The target is a PET hydrolase/cutinase-like domain-containing protein from Pseudonocardiaceae.

Target sequence: MLDGAKYSIAENTRSGSVFQAHIDTAEVAAAGYSQGGGGAIAAGADPLVKTTIPIMPGPQGTEKALHGPAFYVSGQADIIVPAFYVRARFTATSQVPAVYGQLAGATHFLQGDTRYRLLGAITAWLQYHLTGDQAAKNVFHGPNPDLRRDTAAWSAFDRNSKADGV

Starting binder: MTKERKEEIMKFFKKKLSAYLSSGSFPVLFILVFKDEDKPLSKKEFKKILDVIENSDSVILIPYDN

In silico complex, binder last:
């Protein structure tokens, strides 16, 4: 599951490789949708994985094994991976910063504007947690996060206390 | 890194992620940070890195911003 990331990391350390010194081996994220979402949580058990983004995730992985911040995404109208199930996985993720977002009106299949809204949130998460962009911090963290305020796009928002002020 | 190079990587990142989200059920995506501040990287070498990553169905690059 980490074979692609391990390959890129191995290439970063080899002298003379075109990848040499151009991939930051300390900044790896795992994300995934549906089966890939369960896979992202499973991959997150590896300490190499600094942050995870499980989107409507399948049942794989162990939440307590995660080593860094997690952004759980559900769909309000998802009948394949119900939002209450995703929220339970978010709640179980108590040892690291965790944020939960529920896409307003979204089915499991991410139709229409839902895909665009999700793309923006994933990008912001990675910009903050992987590359340090402080403007993106306010989307999820601090006293009045943008995701909580955008109730047209996000029918629910939650985070654990470890995500406060992160 | 140059603003042009950062924009090119970000455009590629958004394109791959959008395509991933539109197709149903997929492998885990690994997101890795690209940087070019520590060692010179020619335009030809940069293109080669993007080509290698584009052929992966499980790895996406995001540009180092800070």
């Amino acid at each position: 599951m980490l074979d692609g990331a391990k390959y890129s990391i191995a290439e970063n350390t080899r002298s003379g490789s075109v990848f040499q010194a151009h991939i930051d081996t300390a900044e790896v994220a795992a994300a995934g949708y549906s089966q890939g979402g369960g896979g992202a949580i499973a991959a997150g058990a590896d300490p190499l994985v600094k942050t995870t983004i499980p989107i409507m995730p399948g049942p794989q992985g162990t939440e307590k094994a995660l080593h860094g911040p997690a952004f759980y995404v559900s769909g309000q109208a998802d009948i394949i991976v119900p939002a209450f199930y995703v929220r339970a996985r978010f709640t179980a993720t108590s040892q690291v910063p965790a944020v939960y977002g529920q896409l307003a009106g979204a089915t499991h299949f991410l139709q229409g504007d839902t895909r665009y809204r999700l793309l923006g949130a994933i990008t912001a998460w990675l910009q903050y947690h992987l590359t340090g962009d402080q403007a993106a911090k306010n989307v999820f963290h601090g006293p009045n996060p943008d995701l909580r305020r955008d109730t047209a796009a996000w029918s629910a928002f939650d985070r654990n206390s470890k995500a406060d002020g992160v | 890194m140059t603003k042009e190079r950062k924009e090119e990587i970000m455009k590629f990142f958004k394109k791959k992620l959008s395509a991933y989200l539109s197709s149903g059920s997929f492998p885990v995506l690994f997101i890795l940070v690209f940087k070019d501040e520590d060692k010179p990287l020619s335009k030809k070498e940069f293109k080669k890195i993007l080509d290698v990553i584009e052929n992966s169905d499980s790895v996406i690059l995001i540009p180092y911003d800070n």

All structures and binding outcomes here come from prediction, not measurement.

## Step 1: Strand 1 and scattered sites

The starting binder is the first reference. Its strand residue I31 pairs with target A29 and touches target L126 and L130. Binder S22 grazes target R115, L41 meets target H22, and G24 has no steady partner. What do the mutations S22V, G24A, I31T and L41Y do?

Result: The design ranks lower and is dropped. T31 keeps the backbone pairing but loses its packing against target A29. Small, polar threonine may suit this hydrophobic patch poorly, though the other mutations could contribute.

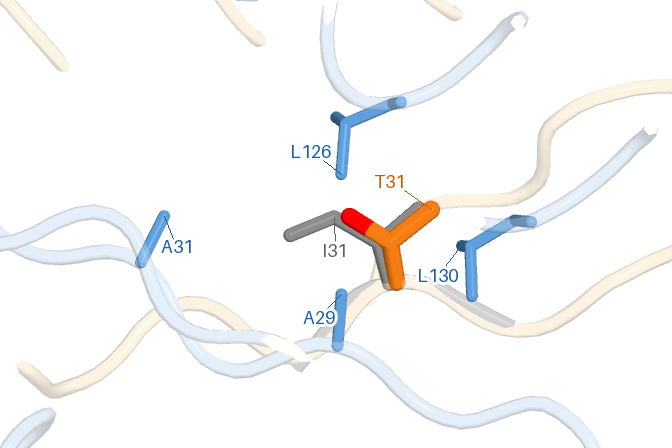
I31T (old side chain gray, new orange) with target A29, A31, L126 and L130 (blue). Each close-up shows one of several predicted models, with close polar atoms joined by dashes; a bond that most other predictions lack is treated as absent in the text.

## Step 2: The loop after strand 1

Binder K39 hydrogen-bonds to target Q20, and L41 rests against target H22. How do K39H and L41W fare?

Result: A predicted loss, so the reference stands. Both rings touch target H22, and W41 also hydrogen-bonds to it and reaches target V18. Losing the Q20 bond and binder E45's contact with V18 may outweigh these additions.

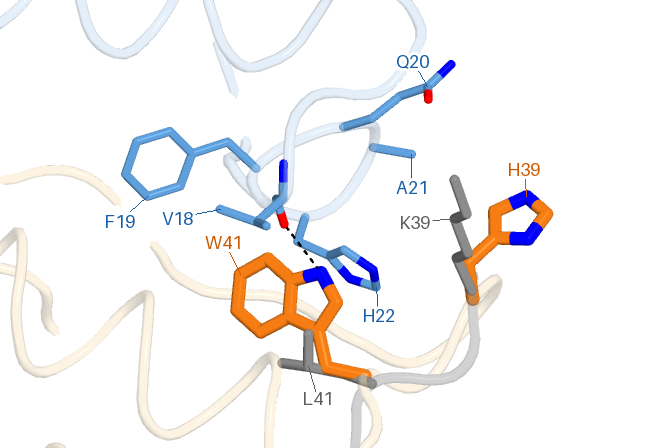
L41W and K39H with target V18, Q20 and H22.

## Step 3: A ring and a charge reversal

In the binder's loops, V28 touches target M1, G39 and A40, while D65 sits near the like-charged target D133. What follows from V28F and D65K?

Result: The rank is about the same, and neither is kept. F28 adds target G36 and A43, and K65 forms a salt bridge with D133, while binder L21 loses target L110. The added contacts bring no evident benefit.

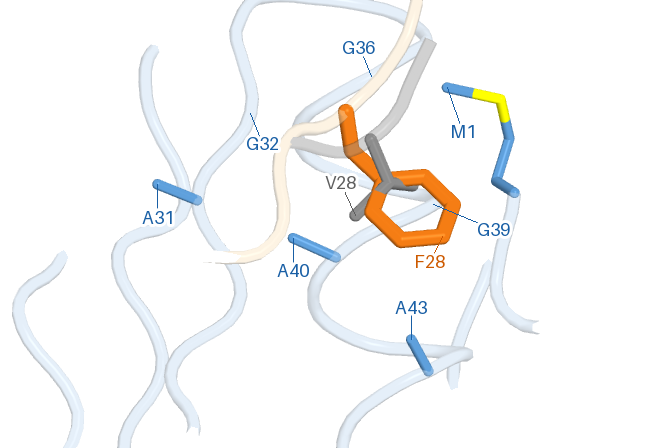
V28F with target M1, G36, G39, A40 and A43.

## Step 4: Strand isomers and helix 2

Binder L29 and I31 pair with the backbone of target A31 and A29, I53 in helix 2 touches target F19, and G24 lacks a partner. How do G24I, L29I, I31L and I53D compare?

Result: They rank far worse and are discarded. The pairing survives, but L31 loses target L130 and D53 leaves F19. Replacing a hydrophobic contact with a charge is one plausible cost, and reshaping the strand's side chains is another.

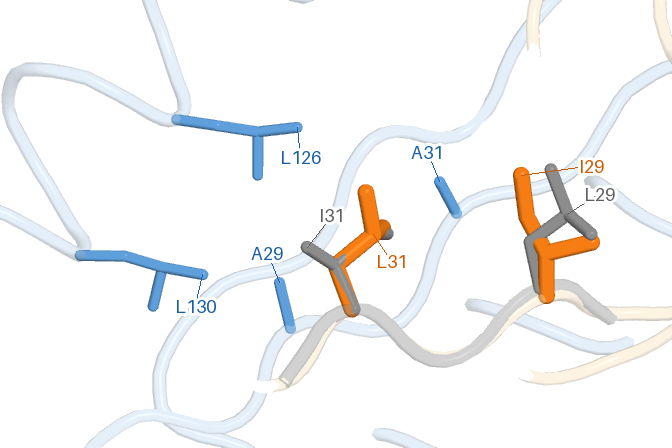
I31L and L29I with target A29, A31, L126 and L130.

## Step 5: Aromatic positions and L29

Binder Y20, in helix 1, hydrogen-bonds to target Y33's backbone. Along strand 1, L29 pairs with target A31, F30 nestles among target M1, L2, A5, A30 and A43, and F34 meets target H22. What happens with Y20L, L29D, F30R and F34H?

Result: A large predicted loss, and nothing is kept. The binder cannot be placed reliably, so its new contacts are unknown. Charges in this hydrophobic strand may disrupt the interface or the fold.

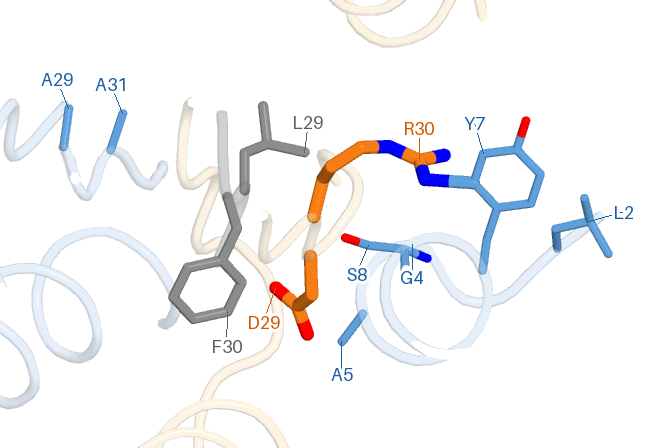
F30R and L29D with target L2, A5, A29 and A31.

## Step 6: Rings at 31 and 39

Binder I31 lies against target A29, L126 and L130, and K39 bonds to target Q20. Where do I31Y and K39W rank?

Result: Lower, leaving the reference in place. Y31 loses L130, and W39 trades Q20 for a backbone hydrogen bond to target H22. Tyrosine may be too bulky here, but either mutation could be responsible.

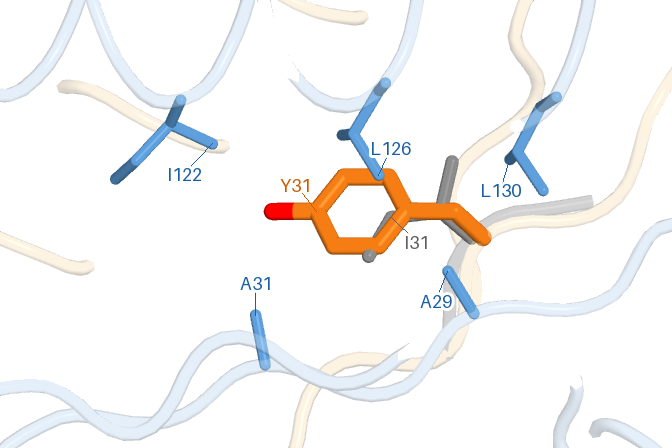
I31Y with target A29, L126 and L130.

## Step 7: Acids at 18 and 27

Binder S18, in helix 1, only brushes target R115 and L119, and loop residue P27 grazes target G36. What do S18D and P27E do?

Result: The design ranks higher and becomes the reference. D18 forms a salt bridge with R115 and rests against L119, while binder E27 makes only glancing contact. Binder M10, L21 and F26 also gain contacts. Charge pairing is the likeliest reason, although removing proline may let the loop settle.

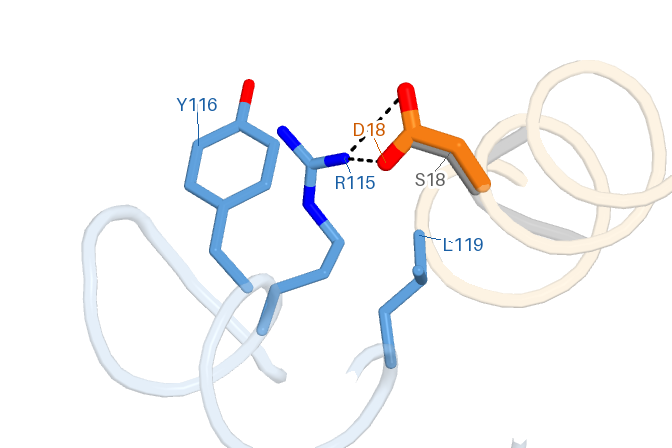
S18D with target R115, Y116 and L119.

## Step 8: Along strand 1

Binder E27 skims target G32 and G36, F30 fills the pocket around target A5, L32 touches target I23 and V28, and K35 bonds to target H22's backbone. How do E27A, F30I, L32T and K35R fare?

Result: They rank far lower and are dropped. I30 takes the target partners that binder I31 held, T32 pairs with target E27, and R35 loses H22. The strand appears to slip out of register, which probably explains the loss.

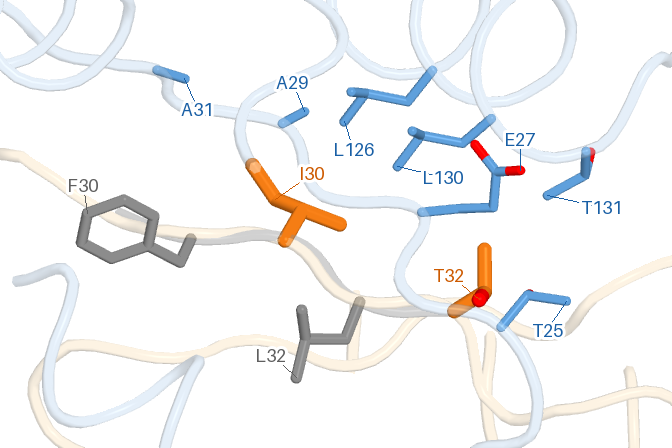
F30I and L32T with target E27, A29, L126 and L130.

## Step 9: The loops flanking strand 1

Binder F26 touches target S34 and Q35 and bonds to target G36's backbone, while K35 lies along target H22, I23 and D24. What comes of F26D and K35R?

Result: Essentially a tie, so the reference stays. R35 gains a salt bridge with D24, but both positions lose some packing. Their backbone hydrogen bonds persist, which may explain the tolerance.

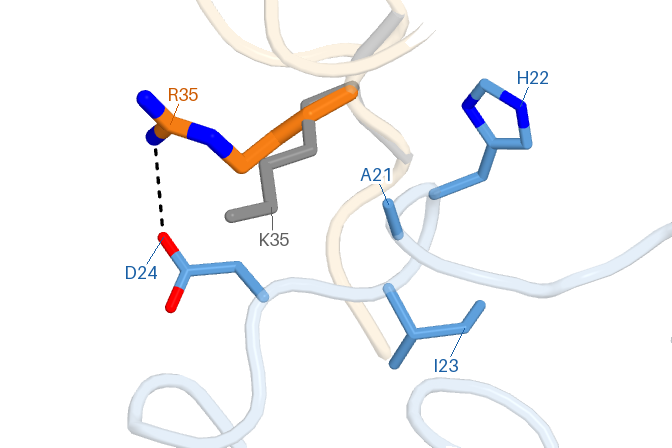
K35R with target H22, I23 and D24.

## Step 10: Positions 33 and 34

Binder V33 contacts target D24, E27, L130 and T131, and F34 leans on target H22. Do V33I and F34L change the ranking?

Result: Not appreciably, and neither is carried forward. Both new side chains keep the same partners, suggesting that these strand positions accept modest hydrophobic swaps.

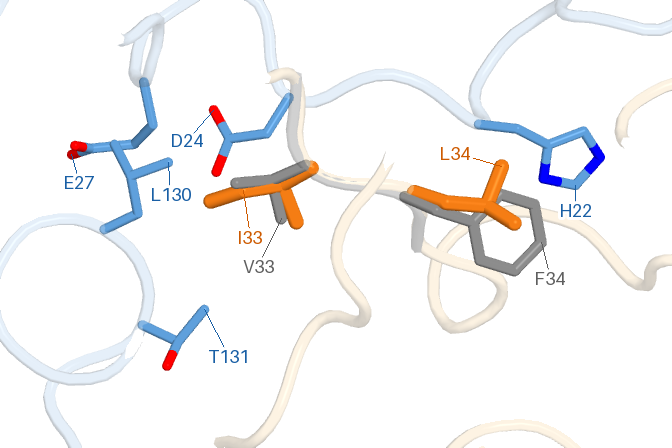
V33I and F34L with target H22, D24, E27, L130 and T131.

## Step 11: One shorter, one longer

Binder L32 touches target I23 and V28, and loop residue D36 grazes target H22. What is the effect of L32A and D36E?

Result: The design ranks level with the reference, which remains. A32 makes only faint contact, and E36 still just grazes H22. The leucine's packing may be dispensable, or offset by new contacts elsewhere.

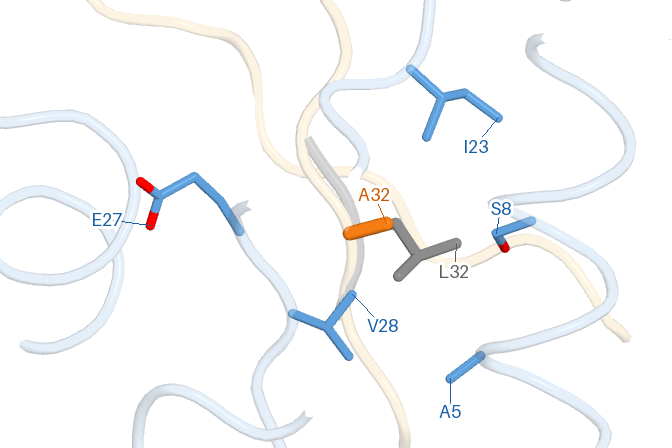
L32A with target S8, I23, E27 and V28.

## Step 12: The face of helix 1

Binder F13 touches target T123 and L126, Y20 bonds to target Y33, and L21 lies against target R115, L118, L119 and I122. Binder E27 has only light contacts. How do F13V, Y20F, L21E and E27L compare?

Result: The predicted loss is large, and all are discarded. V13 loses steady contact, F20 lacks the hydrogen-bonding hydroxyl, and E21 leaves its patch for Y33. The helix probably needs its hydrophobic face, though no single cause is isolated.

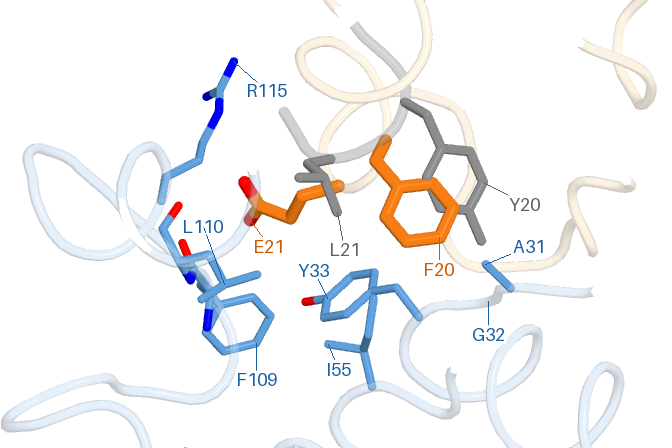
L21E and Y20F with target G32, Y33, I55 and R115.

## Step 13: Charges around the rim

Binder S22 touches target R115, and K35 runs along target H22 to D24. In the binder's tail, Y64 brushes target T131 and D65 sits near target D133. What do S22E, K35R, Y64S and D65R bring?

Result: A predicted gain, making this the reference. R65 contacts D133 and hydrogen-bonds to target G132's backbone, E22 lies against R115, R35 keeps its backbone bonds, and S64 has no steady partner. Better charge matching may help, but credit is uncertain: D65K and K35R each appeared earlier in ties.

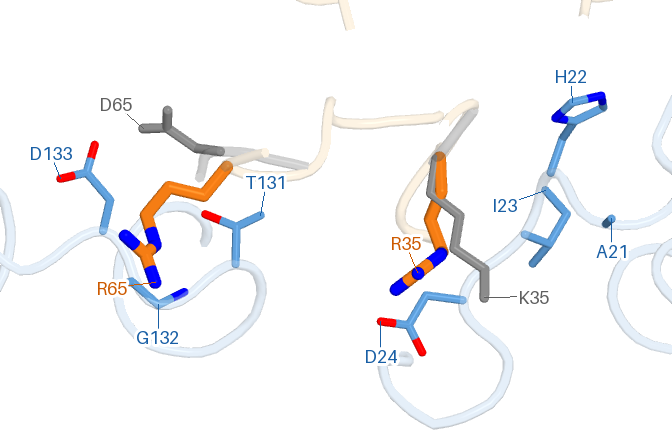
K35R and D65R with target H22, D24, G132 and D133.

## Step 14: Acids at 26 and 52

Binder F26 contacts target S34 to G36, and V52 in helix 2 touches target F19. Where do F26D and V52E rank?

Result: About level, so neither is adopted. D26 loses S34 but keeps the backbone bond to G36. E52 still touches F19, perhaps through the nonpolar part of its side chain.

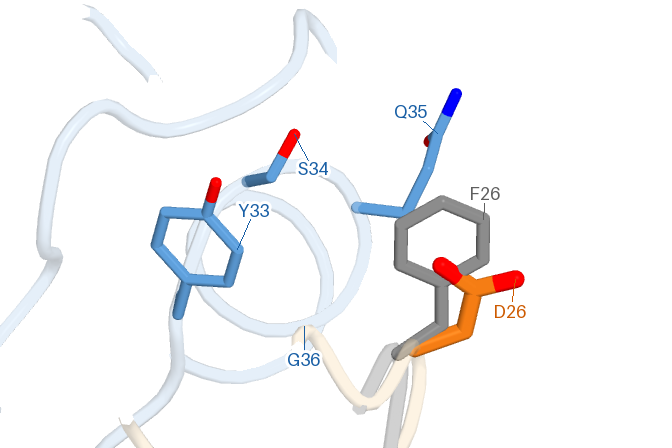
F26D with target Y33, S34, Q35 and G36.

## Step 15: Acids at 26 and 66

Binder F26 lies along target S34 to G36, while terminal N66 has no steady partner. What if F26D comes with N66D?

Result: The rank holds, as does the reference. D66 stays free, and D26 retains only target Q35. Even the backbone bond to G36 seems dispensable here.

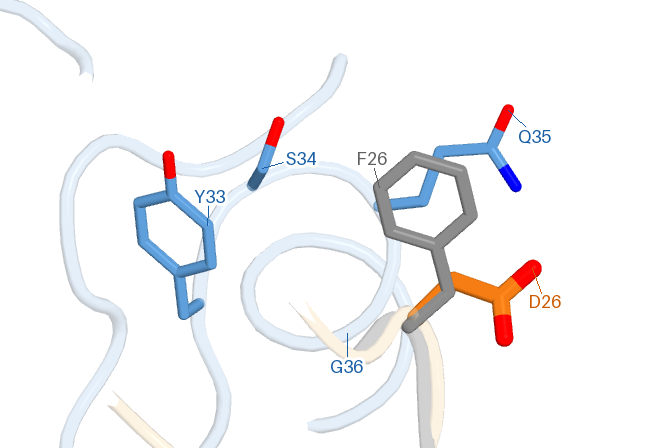
F26D with target S34, Q35 and G36.

## Step 16: Redistributing bulk

Binder L17, in helix 1, touches target L119 and I122, and F26 meets target S34 to G36. Binder V28 contacts target M1, G36, G39 and A40, and E45 in helix 2 touches target V18. How do L17Y, F26Y, V28A and E45L fare?

Result: No clear change, and none is kept. Y17 adds a hydrogen bond to target R115's backbone and L45 holds V18, while Y26 keeps only Q35 and A28 only A40. Gains and losses may cancel.

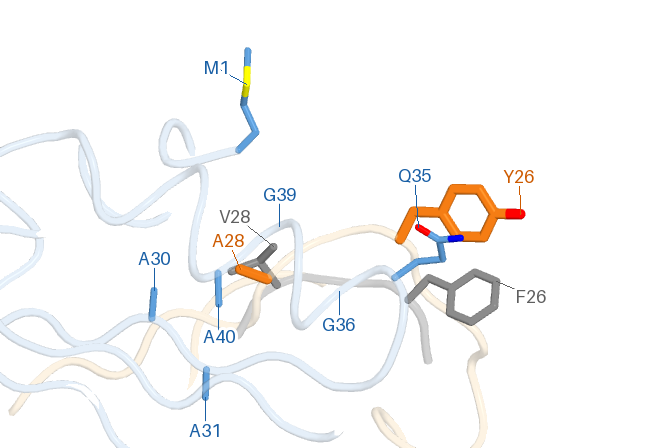
V28A and F26Y with target M1, Q35, G36, G39 and A40.

## Step 17: Rings at 29 and 41

Binder L29 pairs with target A31 through its backbone, and L41 touches target H22. What happens with L29H and L41F?

Result: The design ranks far worse and is dropped. Both contacts persist, although binder K14 and E45 lose theirs. The contacts hardly explain so large a loss; L29 may support the binder's own fold.

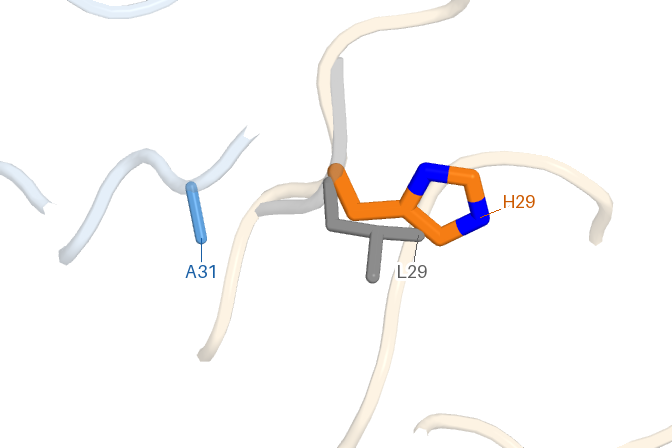
L29H with target A31.

## Step 18: Helix, loops and strand

Binder L17 touches target L119 and I122, F26 meets target S34 to G36, L29 pairs with target A31, and R35 lies against target D24. What follows from L17F, F26Y, L29G and R35D?

Result: A large predicted loss leaves the reference unchanged. F17 gains target A31 and I55, Y26 keeps only Q35, and D35 loses D24. G29 still pairs, but glycine may destabilize the strand, and D35 may be repelled by D24.

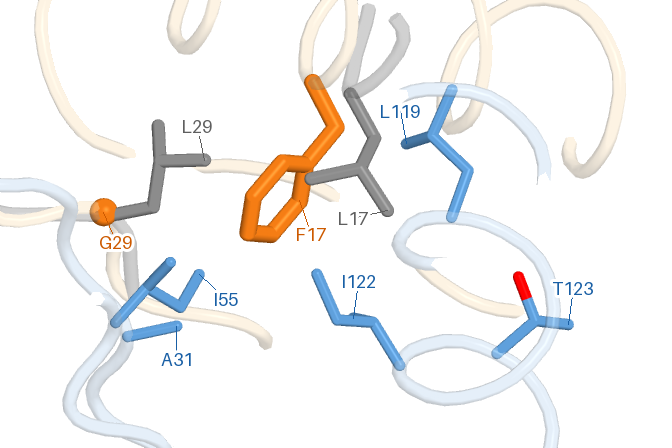
L17F and L29G with target A31, I55, L119 and I122.

## Step 19: Two phenylalanines

Binder F26 contacts target S34 to G36, and F30 sits among target M1, L2, A5, A30 and A43. How do F26D and F30I compare?

Result: They rank about even and are not adopted. D26 loses S34, and I30 loses M1 and A43 but stays in the pocket. A smaller hydrophobic residue seems sufficient, so F30I alone is unlikely to explain step 8.

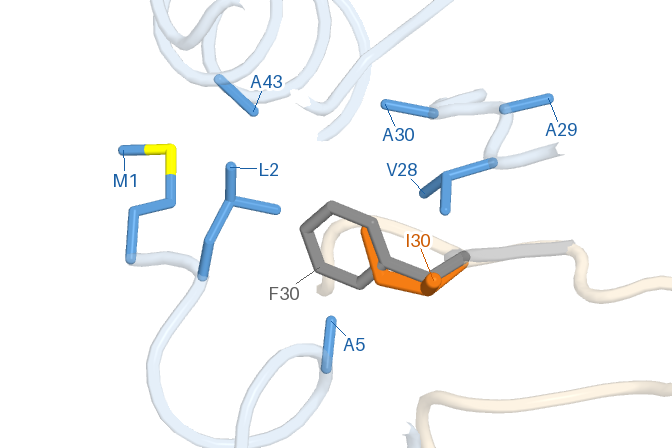
F30I with target M1, L2, A5, A30 and A43.

## What the predictions favor

The best design comes from step 13 and ranks better than the start, with a confidently predicted interface. It carries S18D, S22E, P27E, K35R, Y64S and D65R.

Final binder: MTKERKEEIMKFFKKKLDAYLESGSFEVLFILVFRDEDKPLSKKEFKKILDVIENSDSVILIPSRN

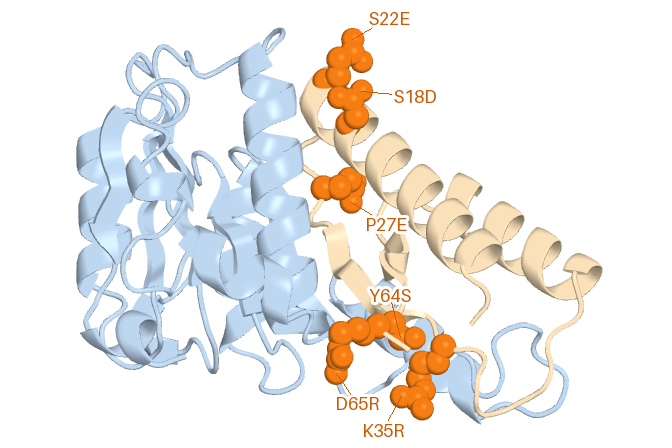
The final complex, target pale blue and binder pale orange, with side chains that differ from the start as orange spheres.

The predictions favor a binder strand held in register, with positions 29, 31, 33 and 35 pairing with the backbone of target A31, A29, D24 and H22. They favor leucine at binder 29, isoleucine at 31 and hydrophobic side chains at 30, 33 and 34. Helix 1 supplies a largely nonpolar face through F13, L17, Y20 and L21, and helix 2 covers target F19 with I49 and I53.

Around this core, both predicted gains include complementary charges: acids at binder 18 and 22 near target R115, and arginines at 35 and 65 near target D24 and D133. Binder positions 26, 28 and 52 appear tolerant.

Since mutations always came in groups, the cautions are inferences. The predictions disfavor replacing binder L29 or I31, placing rings at 39 or 41, and putting charges at 21, 30 or 53 or an acid at 35.